# Mutating a minibinder against a Porphyromonas HicB antitoxin

The target is a type II toxin-antitoxin system HicB family antitoxin from Porphyromonas.

Target sequence: MNTITAHIEGTKSKGFAIYANAFDSVIATDGKTVAEAQANFREAIETTALSYEETGDNDIAQALREAEVEYIYDVSALFSLFKDINASQFIKRTSISNETLRQWRAGQKVPKHRLQEVESAIHQLAEELRAVRLR

Starting binder: DEEVVKELAEELKKTEDLDEAKRYFPEAMREAREIVEKGGLSAELAKIINEVRKFYRRVLRKAKKR

Modelled complex:
């Protein structure tokens, strides 16, 4: 395993959860900020590696320690991370309804092409913000 | 099925023996992975997983002192 794909989700407590599946284990943690959750996640990787060592699976432990981590945000984390963005107003930039967005924020899976639509809308907003001049 | 992970977490919290902890921790993580693969990660399951990991880390630290 050369890459651990870690999913960042928003939590009801307005923090973040991170999880990944690795071998026959799950690695999960949380934090009040993304940075805190990411630091805790790296500690969780080491704990998982130590567990594999204790059961004699040293190759797995080494693979976990050497793996690169790729973080992927879900939609729930997006609006928890960027609280300056009003989710119901933002979604008007897309073809997605507020009801659909509410279901996604509650944990319903998001189709890949819809994720791409949300991501594109975020990038367009970023370009608009960068272009702002105050006079 | 979250109940199975919860029971394993309770057993891990009760144990002070490294050998028992080494059995409980990977078993709890394997059960949790099966739940996540079938239905995704819930906030409650994430908290349980994190607690189990922290407790296991403490047991490992105690064992290093021996």
């Amino acid at each position: 395993m050369n890459t651990i794909t870690a999913h960042i989700e928003g939590t009801k407590s307005k923090g973040f959860a991170i999880y990944a599946n690795a071998f026959d284990s799950v690695i999960a943690t949380d934090g009040k900020t993304v940075a805190e959750a990411q630091a805790n996640f790296r500690e969780a990787i080491e704990t998982t590696a130590l567990s594999y060592e204790e059961t004699g699976d040293n190759d797995i432990a080494q693979a976990l320690r050497e793996a690169e981590v790729e973080y992927i945000y879900d939609v729930s984390a997006l609006f928890s991370l960027f609280k300056d963005i009003n989710a119901s107003q933002f979604i008007k930039r897309t073809s997605i309804s507020n009801e659909t967005l509410r279901q996604w924020r509650a944990g319903q899976k998001v189709p890949k092409h819809r994720l791409q639509e949300v991501e594109s809308a975020i990038h367009q907003l970023a370009e608009e913000l960068r272009a702002v001049r105050l006079r | 099925d979250e109940e199975v992970v919860k029971e394993l977490a309770e057993e891990l919290k009760k144990t002070e023996d490294l050998d028992e902890a080494k059995r409980y921790f990977p078993e709890a993580m394997r059960e949790a992975r099966e739940i996540v693969e079938k239905g995704g990660l819930s906030a409650e399951l994430a908290k349980i997983i994190n607690e189990v990991r922290k407790f296991y880390r403490r047991v490992l630290r105690k064992a290093k002192k021996r």

All structures and outcomes here are computed, not measured, with each mutation judged by how a model rates the predicted interface.

## P26Y

P26Y, in the binder's second helix, is computed to be unfavorable. Pro26 only grazes the target's Ser51 and Thr55, and with tyrosine the model cannot place the binder reliably. The large ring may not fit, or proline may give the helix a shape it needs.

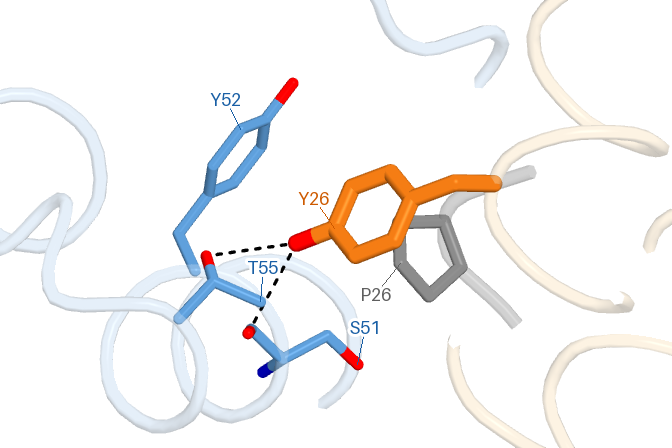
P26Y near target Ser51, Tyr52 and Thr55, with the old side chain gray, the new one orange and target residues blue. Throughout, dashed lines are the polar contacts of just the one model drawn; the text counts only contacts that most of the models share.

## R53Q

In the third helix, R53Q is computed to be neutral. Arg53 hydrogen-bonds to the target's Thr29 and rests against Ala44 and Thr47, whereas glutamine only brushes the surrounding residues. The positive charge seems dispensable here, and the parent sequence stays as it is.

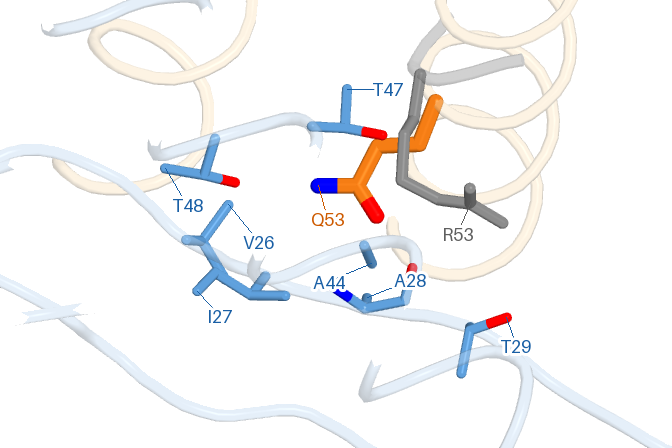
R53Q among target Ala28, Thr29, Ala44 and Thr47.

## R33E and R57E

Together, R33E and R57E are computed to be unfavorable. From the second helix, Arg33 lies along the target's Asn21 and Phe23 to Ser25, hydrogen-bonding to the backbone of Phe23 and Ser25. From the third, Arg57 bonds to target Thr47. The variant has no dependable binding mode. Glutamate cannot donate hydrogen bonds as arginine does and may be repelled by target Asp24, but either mutation could be responsible.

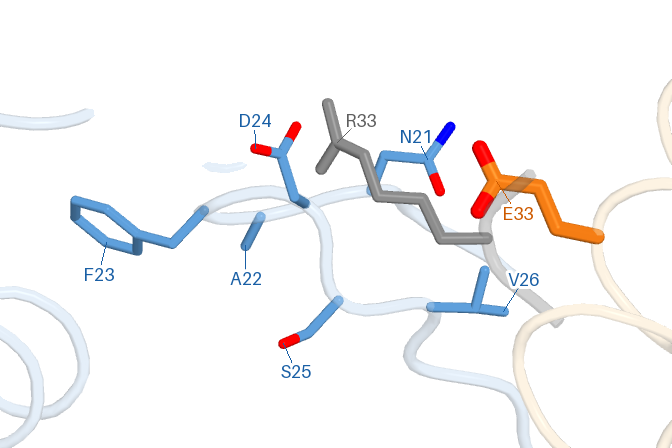
R33E beside target Asn21 through Val26.

## R53Y

The computed effect of R53Y is about neutral. Tyrosine replaces the hydrogen bond to target Thr29 with bonds to the backbone of Val26 and Ala28, while keeping contact with Ala44 and Thr47. One polar arrangement apparently substitutes for another, and the parent sequence keeps arginine.

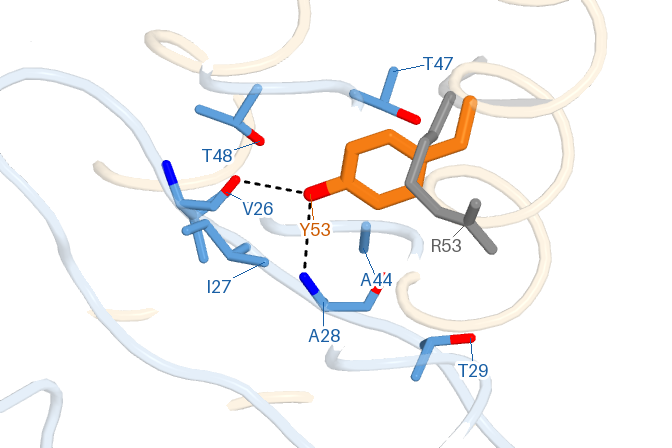
R53Y with target Val26, Ala28, Thr29, Ala44 and Thr47.

## R30H

R30H, in the second helix, makes little computed difference and is not kept. Arg30 forms a salt bridge with target Asp24, which the shorter, mostly uncharged histidine hardly reaches. Binder Arg33 and Arg53 also lose hydrogen bonds, to target Ser25 and Thr29. These interactions probably contribute little.

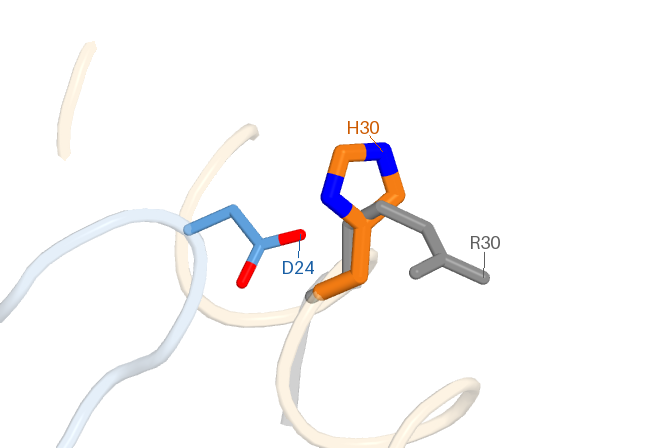
R30H next to target Asp24.

## Y56F

Y56F is computed to be favorable and joins the parent sequence. Both rings sit against the target's Thr47 and Ser51 from the third helix, and binder Lys22 loses its salt bridge to target Glu54. The contacts do not explain the gain, although removing a hydroxyl that has no partner on the target could make the ring easier to bury.

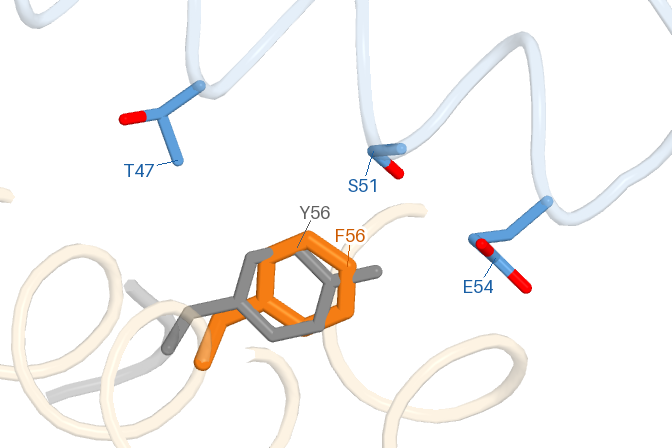
Y56F near target Thr47, Ser51 and Glu54.

## R53L

R53L is computed to be strongly unfavorable. In the current parent sequence, Arg53 hydrogen-bonds to the backbone of target Ala28 and leans on Ala44 and Thr47. Leucine leaves the complex uncertain. Unlike glutamine and tyrosine, it has no polar tip, which may matter beside exposed backbone.

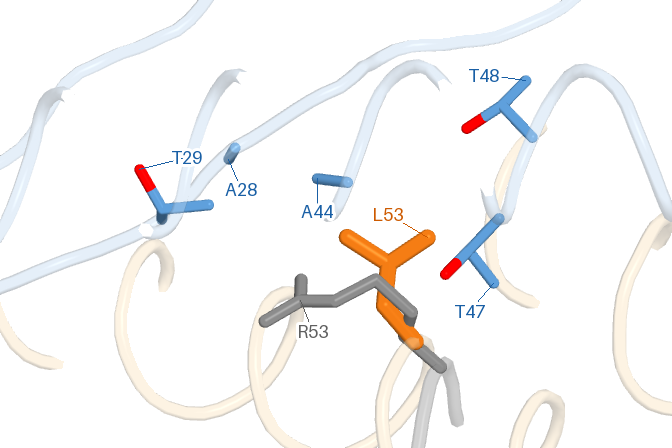
R53L among target Ala28, Thr29, Ala44 and Thr47.

## A32E and L41F

Combining A32E with L41F proves strongly unfavorable in the calculation. Ala32, in the second helix, skims target Val26, while Leu41, in the following loop, rests on target Tyr19. No convincing complex emerges. A charge beside valine or an oversized ring beside tyrosine could each be the cause.

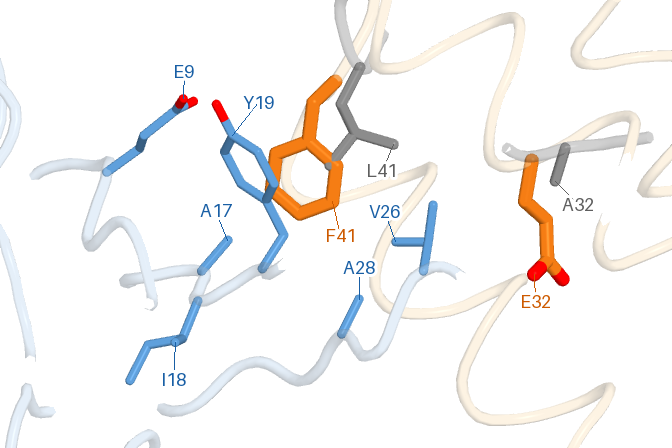
A32E and L41F with target residues including Tyr19, Val26 and Ala28.

## P26A

P26A is computed to be strongly unfavorable. Pro26 has only a glancing contact with target Ser51, yet alanine leaves the binder without a reliable placement. Since small and large replacements both do poorly, proline's effect on the backbone is a likelier explanation than crowding.

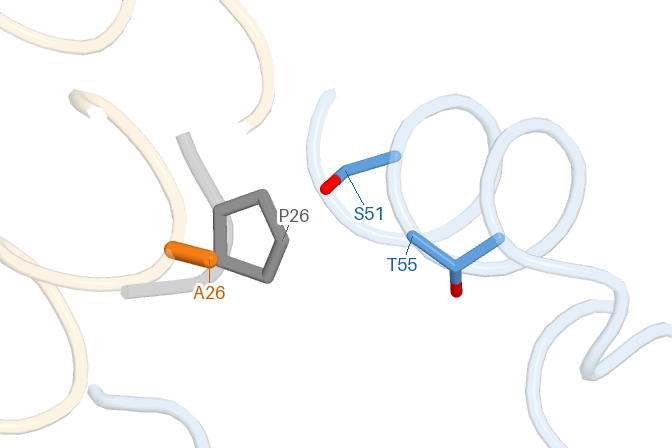
P26A near target Ser51 and Thr55.

## R33A and L60V

The pair R33A and L60V is also computed to be strongly unfavorable. Arg33 spans target Asn21 and Asp24 to Val26 and bonds to the Phe23 backbone, while Leu60, in the third helix, meets target Leu50 and Glu54. The model finds no trustworthy arrangement for the variant. Both replacements shorten a contacting side chain, so their effects cannot be separated.

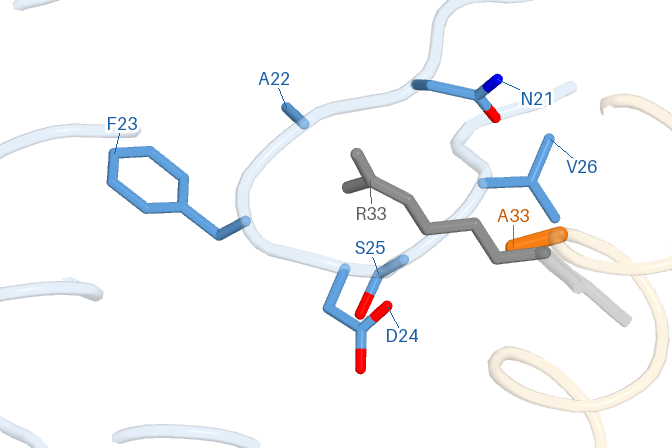
R33A beside target Asn21 through Val26.

## L18F

In the second helix, L18F is computed to be unfavorable. Phenylalanine presses against target Glu54, which leucine only just reaches, but binder Arg53 loses its hydrogen bond to the target's Ala28 backbone. Extra bulk at one end of an interface may disturb the fit elsewhere.

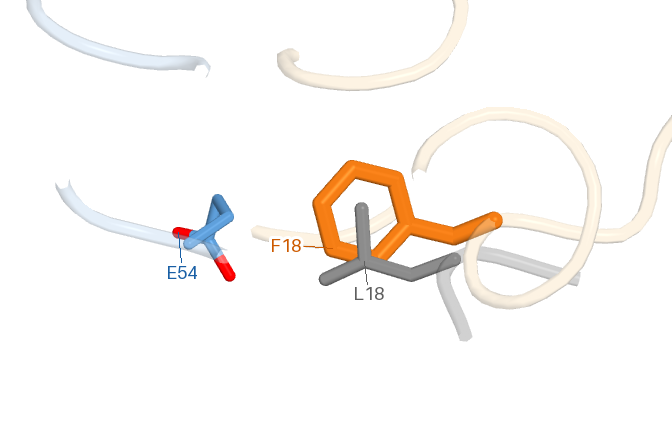
L18F next to target Glu54.

## R53H

R53H comes out as unfavorable in the computation. Histidine keeps the contacts with target Ala44 and Thr47 but loses the bond to the Ala28 backbone. Its short, stiff side chain may position polar atoms poorly. That bond is unlikely to be the whole story, since glutamine was tolerated without it in the earlier parent sequence.

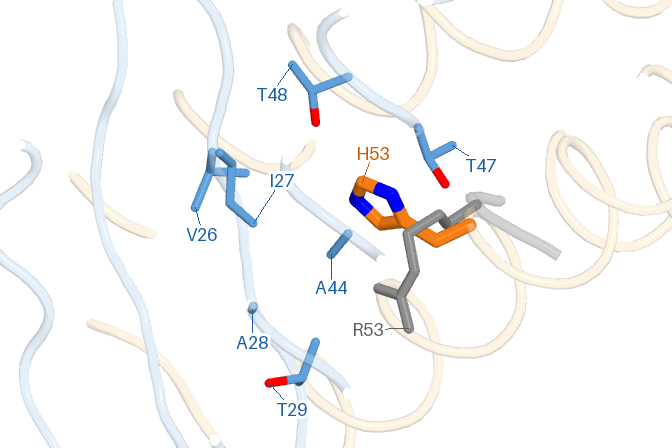
R53H among target Val26, Ala28, Ala44 and Thr47.

## M29H and R53Q

M29H with R53Q is computed to be strongly unfavorable. Met29, in the second helix, lies against target Ser25, and Arg53 bonds to the target's Ala28 backbone. With both replaced, the docking becomes uncertain. The earlier neutrality of R53Q casts suspicion on exchanging flexible methionine for a polar ring, but M29H is not tested alone and the parent sequence has since changed.

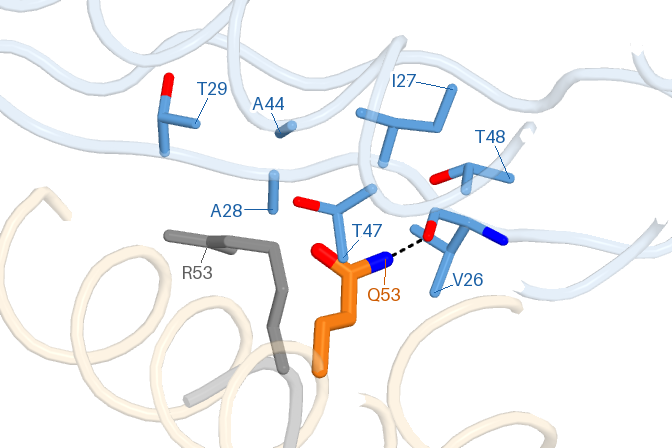
R53Q near target Ala28, Thr29, Ala44 and Thr47.

## K22F

K22F, in the second helix, is computed to be unfavorable. Lys22 lies along target Glu54 and hydrogen-bonds to its backbone. Phenylalanine touches Ser51 and Glu54 but cannot make that bond. Binder Leu60 also loses target Leu50 and Glu54, and Arg53 loses its Ala28 bond. New salt bridges from Arg53 and Arg57 to target Glu43 apparently do not compensate.

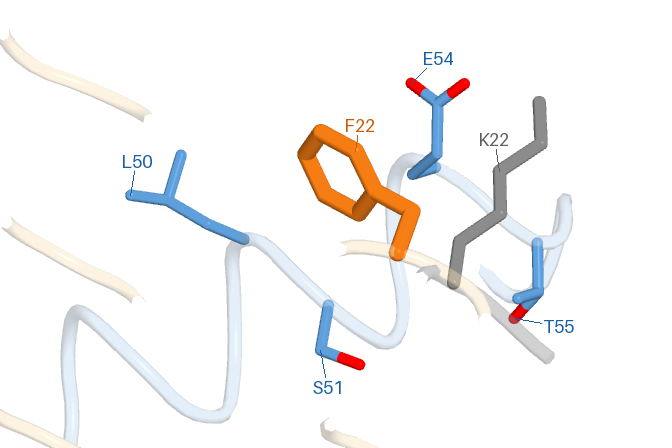
K22F beside target Leu50, Ser51, Glu54 and Thr55.

## F25E

F25E is computed to be favorable and enters the parent sequence. Phe25, in the second helix, rests on target Ser51, whereas glutamate has no consistent contact with the target. The binder shifts: its Met29 and Ala32 meet target Val26, and its Leu41 backbone hydrogen-bonds to target Glu9, while some contacts with Asp24 and Glu54 are lost. The gain probably comes from this repositioning.

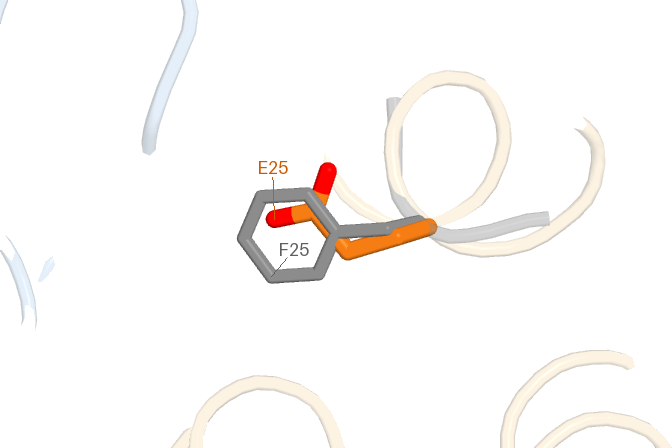
F25E, with the old binder laid onto the new pose and no target residue close enough to draw.

## R33K

Although it preserves the charge, R33K is computed to be strongly unfavorable. Lysine still reaches target Asn21 and the Phe23 backbone but loses Val26, and the bond from binder Leu41 to target Glu9 disappears. Arginine's longer reach and broad, flat tip appear to matter beyond charge alone.

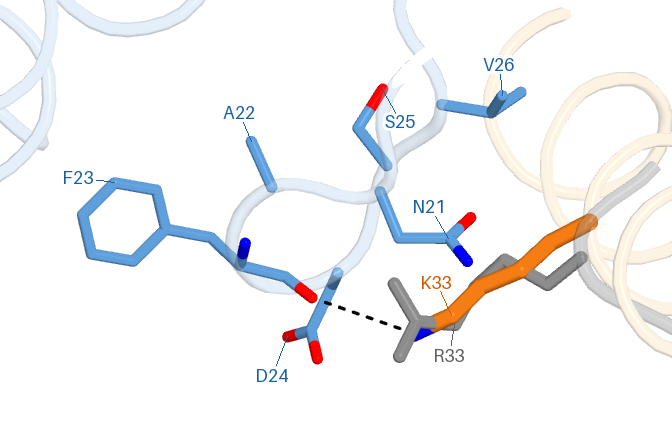
R33K beside target Asn21, Phe23 and Val26.

## A46M

In the third helix, A46M is computed to be strongly unfavorable. Ala46 nestles against target Ala17 and Thr29, and methionine yields no credible complex. With the binder in its shifted position, there may be too little room for a long side chain.

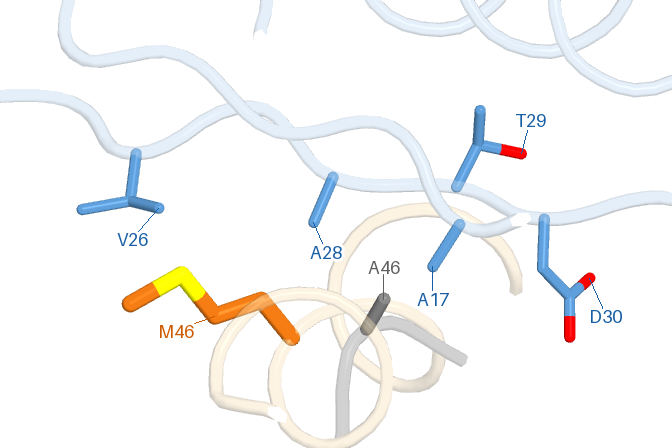
A46M near target Ala17, Ala28, Thr29 and Asp30.

## A46L and K64R

Made together, A46L and K64R are computed to be strongly unfavorable. Ala46 sits against target Ala17 and Thr29, while Lys64, near the binder's C-terminus, has no lasting target contact. The variant cannot be placed with confidence. Crowding at position 46 is plausible given the methionine result, though K64R cannot be excluded.

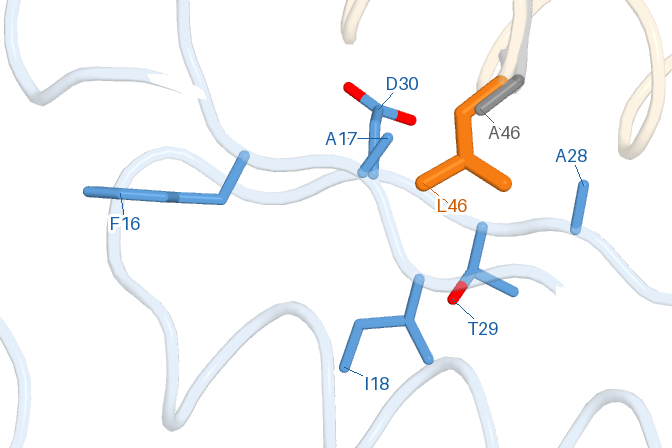
A46L near target Ala17, Ala28, Thr29 and Asp30, with the variant laid onto the earlier design's pose.

## E25F and A46L

E25F with A46L is computed to be favorable, and both are kept. Where Glu25 had no stable contact, the restored phenylalanine meets target Thr47 and Ser51. Leu46 covers target Ala28, Thr29 and Asp30, in place of alanine's Ala17 and Thr29. The binder shifts again, giving up the Glu9 bond and bringing its Leu18 and Lys22 against target Glu54.

This variant differs from the earlier Y56F parent sequence only by A46L, so leucine appears to help when Phe25 is present. A side chain's value can depend on how the rest of the binder sits.

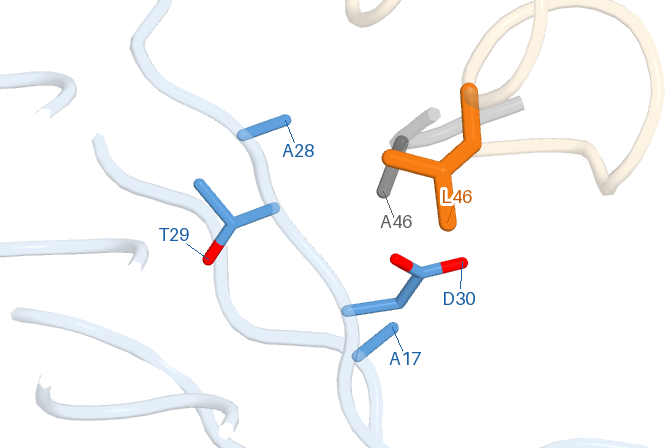
A46L with target Ala17, Ala28, Thr29 and Asp30.

## What this target wants from a binder

The best design carries A46L and Y56F. Its predicted interface is confident and rates far above the starting one.

Final binder: DEEVVKELAEELKKTEDLDEAKRYFPEAMREAREIVEKGGLSAELLKIINEVRKFFRRVLRKAKKR

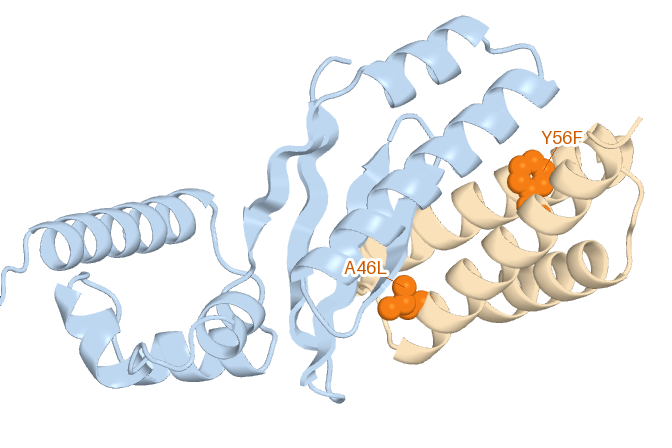
The final complex, with the target pale blue, the binder pale orange and side chains that differ from the start shown as orange spheres.

The predictions favor nonpolar side chains on two target surfaces. On the helix, binder Phe25 and Phe56 cover Thr47 and Ser51, and Leu60 meets Leu50 and Glu54. On the strands, binder Val36, Leu41, Leu46 and Ile49 cover Tyr19 and Ala28 to Asp30. Several of these positions are never varied alone, so their preferences remain uncertain.

The predictions also favor long polar side chains that reach the target's backbone: Arg33 at Phe23, Lys22 at Glu54 and Arg53 at Ala28. Position 53 tolerates glutamine or tyrosine in the starting design, and the salt bridge from position 30 seems optional.

They disfavor replacing Pro26, lysine at 33, leucine or histidine at 53, and phenylalanine at 18 or 22. Positions 25 and 46 are best chosen together: the larger residues tried at 46 fare poorly alongside Glu25, while Phe25 with Leu46 gives the best predicted interface.